The target is chorismate pyruvate-lyase from Gammaproteobacteria.

Target sequence: MNSPSNEIDIADPDLRWFDAGVAPPSLDPEQIALLSDPDSLTQHLIEISDHSFLVELKQEGWQTLASSVLRKTFGPVSSAHRFWSRKTVLLSDNEPVVLAHSLLPEHSLSSPLAEIPRLGVEPLGAFLFKQADLRRESFQLAESSAGYWGRRSMFFTASKPIMVAEFFNPGRKLNRLLMKIAGTEVSGMSIF

Starting minibinder sequence: SLTLRLLQSSPLRGIFIVPRRLYDRFKDFMERYLEEEGVRVDSISYFVGDEAVVIVKVEKFSEPLSEEERAEKALSVMKRIFEEFVERLR

Backbone model:
Amino acid sequence: MNSPSNEIDIADPDLRWFDAGVAPPSLDPEQIALLSDPDSLTQHLIEISDHSFLVELKQEGWQTLASSVLRKTFGPVSSAHRFWSRKTVLLSDNEPVVLAHSLLPEHSLSSPLAEIPRLGVEPLGAFLFKQADLRRESFQLAESSAGYWGRRSMFFTASKPIMVAEFFNPGRKLNRLLMKIAGTEVSGMSIF
Amino acid sequence: SLTLRLLQSSPLRGIFIVPRRLYDRFKDFMERYLEEEGVRVDSISYFVGDEAVVIVKVEKFSEPLSEEERAEKALSVMKRIFEEFVERLR
């Protein structure tokens, strides 16, 4: 099945990113609720885990971005501008649920974001949510032709941007996360 | 026919699913209701097909409340928004 791998990233050409406020047509409202949830994904995953929650560091290092459209989301940067790319997999009870991919432009590499290259297996979300001045833009949502879903958002702390994306692996744990986050219907009405 | 739904995803977070053609009316009603109740929220909307998904997270009430009171009042406010808007459609 279509599981996220360390080869999936924000610039993957098989991803179709939608503008903020527009969801991929294949999503239902509960799936949109999951993908747009602003709370700590790490904390949600810990809460649905019975035995373990783990982070695996899959790839980390400097890269340039070939996509001018993606580069421009960070402001006016050249094609040679470097980004610290970090990919991790979040596992609940040894099931890979989320591949997280962050892009930290070199011009953001200062306190507090200078710590990001040294995070190791520390969840990036946990680090970001500790920042008192954290601001984020609304999520853009994505669907891949391989059938998995993605979301991305630009975060700002100390006025410095970092883009964070998560790609969700279909499976039992994702379904459990979906049920937790979408919650239950408490009212419903059909009008004729 | 029109189908409207309210999901409660966490103590302070509700999700309204409304027909897209009713979105502007629903948004205006919800915002006025929340203002009158002294409730500040963050909200974001997504559109998919003929539906609008309106996600609302309560940030602050005008009065001091415990965590449990905030959760109870948030659910009550969301339900009343839903019920009163539906009544306007009948």

Every effect reported here rests on a model's assessment of a predicted interface, so structures and outcomes alike are computed rather than measured.

## Candidate 1: L7E/I17Q

Binder L7, in strand 1, lies against target E30, T184 and E185, while I17, in strand 2, touches target P29. L7E/I17Q underperforms the starting sequence in silico and is dropped. The model cannot place this binder reliably. Repulsion from the target's glutamates, or lost nonpolar contact with its proline, could be responsible.

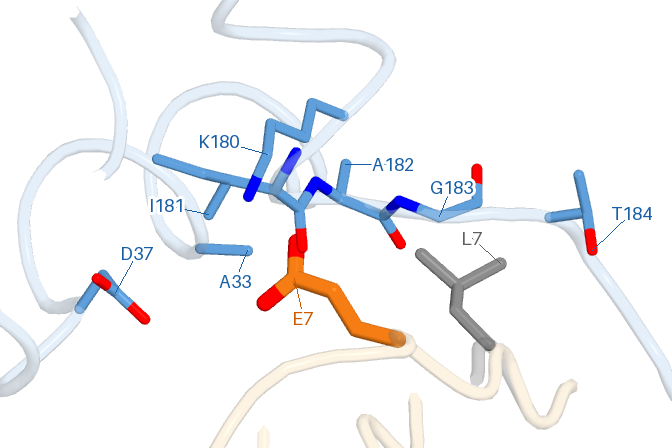
L7E overlaid on the earlier pose near target A182, G183 and T184, with the old side chain gray, the new one orange and target residues blue. Each close-up shows one of several predicted models, with close polar atoms joined by dashes; the description keeps to bonds found in a majority of the models.

## Candidate 2: L2T

In strand 1, binder L2 meets target I191 through both packing and backbone hydrogen bonding. The calculation rates L2T about level with the parent sequence, the best design so far, which stays. Threonine loses the packing but keeps the backbone bond, suggesting that this side chain matters little.

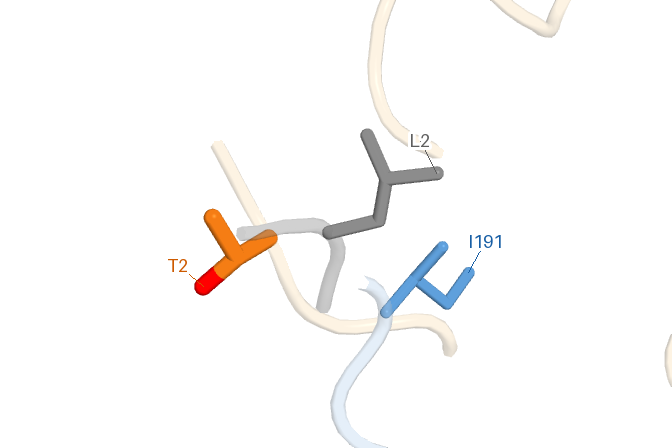
L2T beside target I191.

## Candidate 3: V86P

Binder V86, in helix 2, rests on target M189. V86P is favored by the calculation and carried forward. Proline makes no consistent target contact, and strand 1 loses backbone bonds to target M189 and I191. These changes do not explain the gain, especially as proline usually disrupts helices.

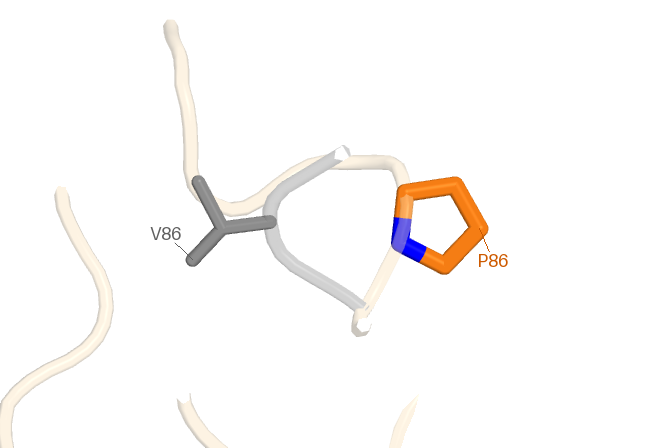
V86P, with the old binder overlaid on the new pose and no target residue close enough to draw.

## Candidate 4: L7V/V53R

Binder L7 contacts target E30, T184 and E185, and V53, in strand 4, covers target P29 and I32. The calculation strongly disfavors L7V/V53R, so it is discarded. No reliable pose emerges. A long, charged arginine plausibly fits poorly on that nonpolar patch, though the shorter side chain at position 7 may also contribute.

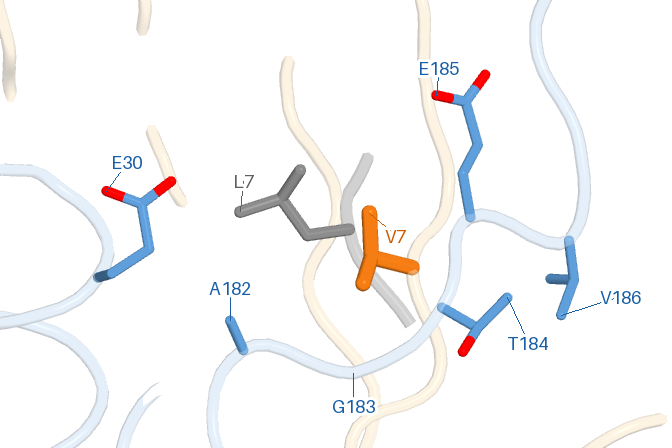
L7V near target E30, T184 and E185.

## Candidate 5: E83D

Binder E83, in helix 2, has no lasting contact with the target. E83D outperforms the parent sequence in silico and replaces it. The shorter aspartate also lacks a stable contact, but neighboring F82 picks up packing against target S187, so the effect may be indirect.

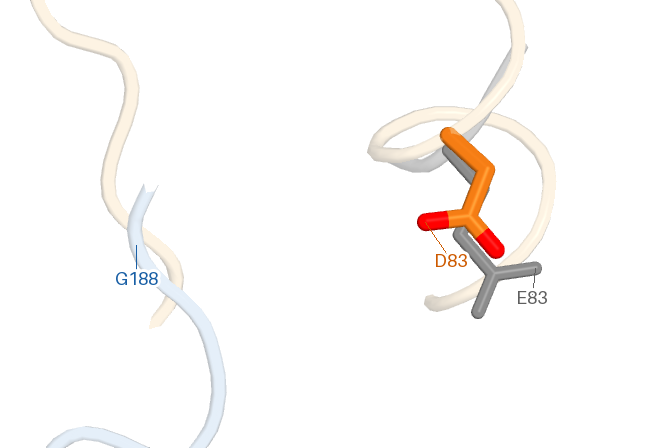
E83D with target G188.

## Candidate 6: Y46F/F47L

In strand 3, binder Y46 touches target G21, V22, A23, I32, S36 and L141 and hydrogen bonds to the backbone of target F139. Binder F47 pairs its backbone with target G21 and A23. Y46F/F47L makes little computed difference and is not kept. Of these contacts, only the F139 bond disappears, along with the tyrosine hydroxyl, which therefore seems dispensable.

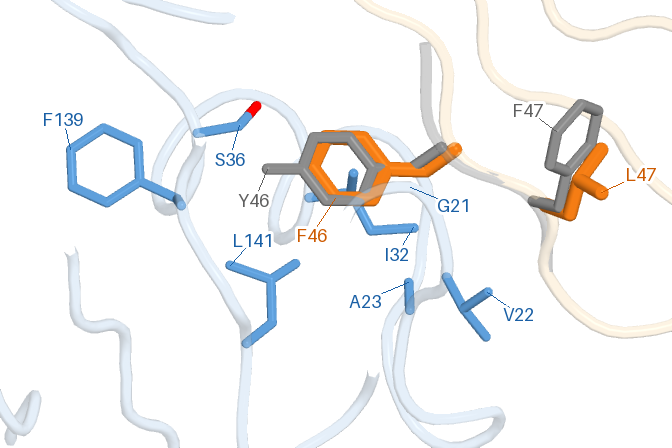
Y46F/F47L among target G21, A23, I32, F139 and L141.

## Candidate 7: F47Y

Binder F47 holds target G21 and A23 through its backbone. The calculation favors F47Y, which joins the parent sequence. Tyrosine makes the same backbone bonds, so the contacts leave the benefit unexplained.

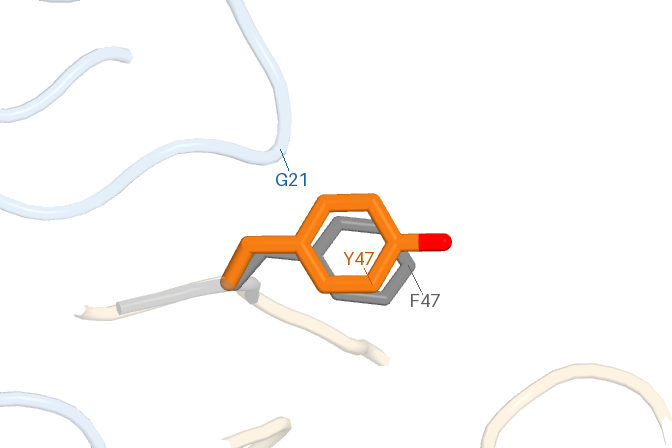
F47Y beside target G21.

## Candidate 8: L4V

Binder L4, in strand 1, pairs its backbone with target M189 and leans on target I191. L4V underperforms in silico, and leucine stays. Valine keeps neither contact, and binder L2 and L6 lose backbone bonds to target I191 and S187, respectively. Leucine's longer reach may help seat this stretch of strand.

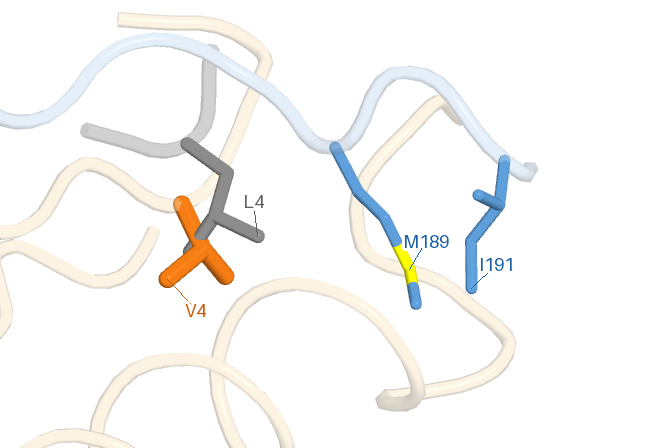
L4V near target M189 and I191.

## Candidate 9: L2Y

Binder L2 still packs against target I191 and bonds to its backbone. L2Y roughly ties with the parent sequence in silico and is set aside. Tyrosine preserves both interactions, while nearby packing rearranges. As with threonine, the position appears tolerant of different side chains.

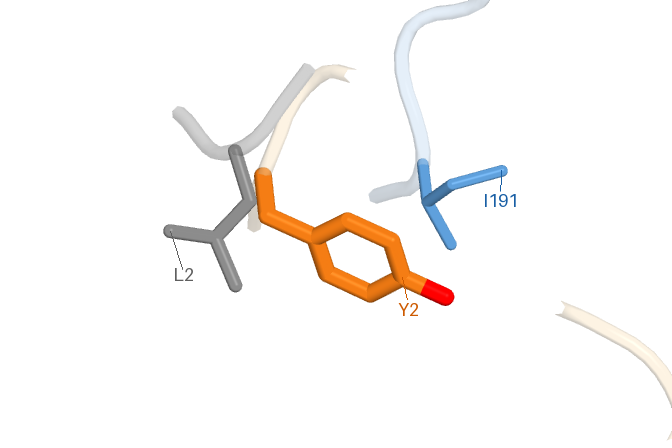
L2Y beside target I191.

## Candidate 10: R90L

R90, at the binder's C terminus, makes no persistent target contact. The calculation is about indifferent to R90L, so arginine remains. Leucine does not engage the target either. Elsewhere, added packing against target P29, E30 and A182 may offset lost backbone bonds at binder L2 and L4.

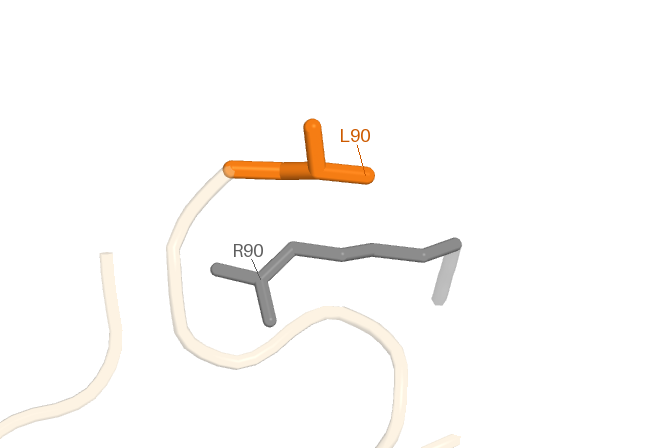
R90L, with the old binder overlaid on the new pose and no target residue within drawing range.

## Candidate 11: L7R/Y46V

Binder L7 sits against target E30, T184 and E185, while Y46 spans the target patch that includes V22, I32 and L141. L7R/Y46V outperforms the parent sequence in silico, and both mutations are kept.

Arginine retains the packing, forms a salt bridge with target E30 and hydrogen bonds to the backbone of target A182 and G183. V46 only grazes target G21, but binder Y47 now packs against target G21, V22 and A23. Arginine's positive tip plausibly suits the acidic surroundings and backbone carbonyls, although neither mutation is tested alone.

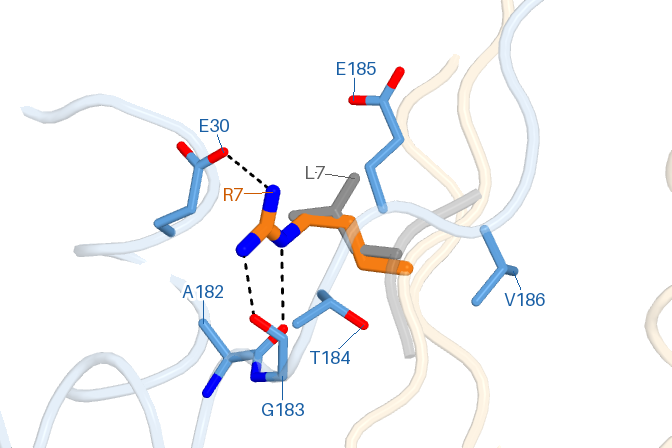
L7R among target E30, A182, G183, T184 and E185.

## Candidate 12: S9K

Binder S9, in strand 1, lightly brushes target K180 through G183. S9K is disfavored by the calculation and dropped. Lysine packs against target K180 and G183, perhaps crowding the site or bringing positive charges too close. More contact need not mean a better interface.

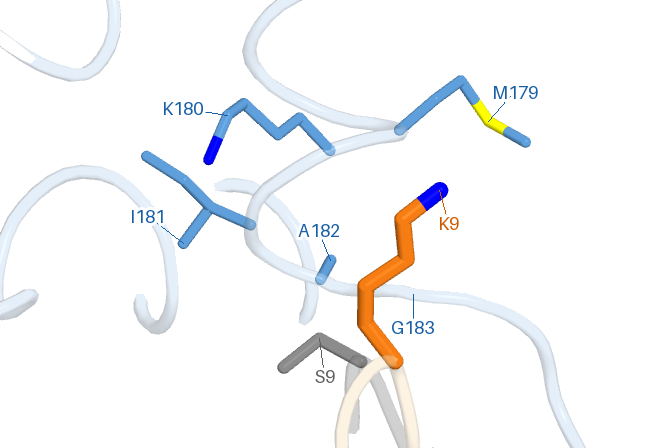
S9K near target K180 and G183.

## Candidate 13: I55L

Binder I55, in strand 4, rests on target A33. With I55L the computed result is essentially unchanged, and the parent sequence stands. Leucine keeps that contact, as might be expected from a nonpolar residue of the same size.

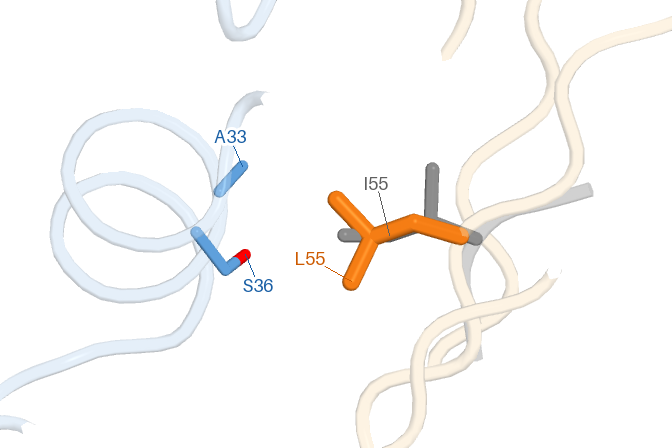
I55L beside target A33 and S36.

## Candidate 14: S45A/I55L

Binder S45, in strand 3, has no stable target contact, and I55 touches target A33. The calculation favors S45A/I55L, making it the parent sequence. A45 just reaches target G21, and L55 covers target A33 and S36. Elsewhere, binder R13 gains a salt bridge with target D39. Since I55L alone is neutral, the gain probably comes from S45A or the combination, perhaps through a shift in how the sheet sits.

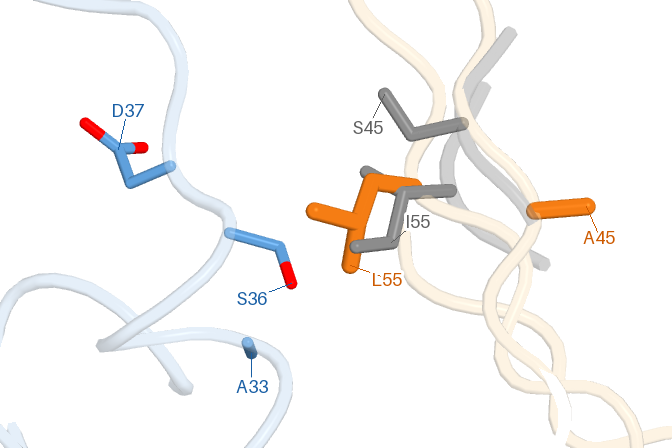
S45A/I55L with target A33, S36 and D37.

## Candidate 15: E51V/L55N

In strand 4, binder E51 skims target P29, while L55 lies on target A33 and S36. E51V/L55N underperforms by a wide margin in silico and is rejected. V51 has no consistent contact, and N55 only brushes target A33 and S36 through P38. Replacing nonpolar packing with a polar amide is a likely cost, but E51V may share the blame.

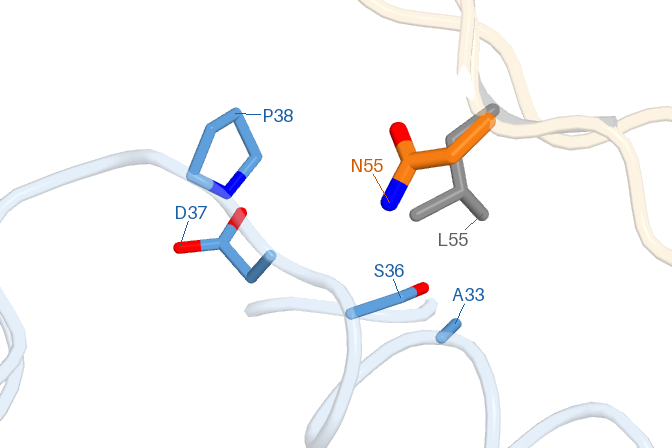
L55N near target A33, S36, D37 and P38.

## The resulting design

Candidate 14 is the best overall. It carries L7R/S45A/Y46V/F47Y/I55L/E83D/V86P, far outperforms the starting sequence in silico and has a confidently predicted interface.

Final sequence: SLTLRLRQSSPLRGIFIVPRRLYDRFKDFMERYLEEEGVRVDSIAVYVGDEAVVLVKVEKFSEPLSEEERAEKALSVMKRIFDEFPERLR

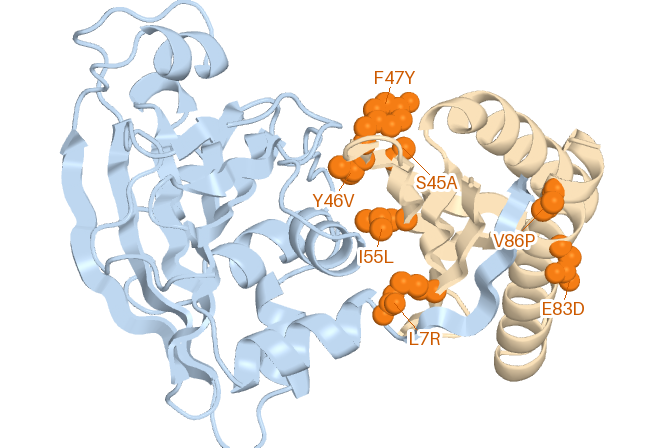
The whole final complex, with the target pale blue, the binder pale orange and side chains that differ from the start as orange spheres.

## What this target wants

The predictions favor backbone pairing in two places: binder positions 2, 4, 6 and 8 along target T184 through I191, and position 47 with target G21 and A23. Position 2 is tolerant, whereas leucine is preferred to valine at 4, serine to lysine at 9, and tyrosine to phenylalanine at 47.

Nonpolar side chains at binder positions 17, 46, 48, 53 and 55 cover the target surface around A23, P29, I32 and A33, and position 46 need not be aromatic. Binder F82 and P86 lie against target M189 in the final model. Positive residues meet the target's acids: binder R5 with E185, R7 with E30, R13 with D37 and D39, and K57 with D39. D83 and P86 are also favored, without a clear explanation from contacts.

The predictions argue against glutamate or valine at binder position 7 and against polar or charged residues at 17, 53 and 55, though each of those warnings comes from paired mutations.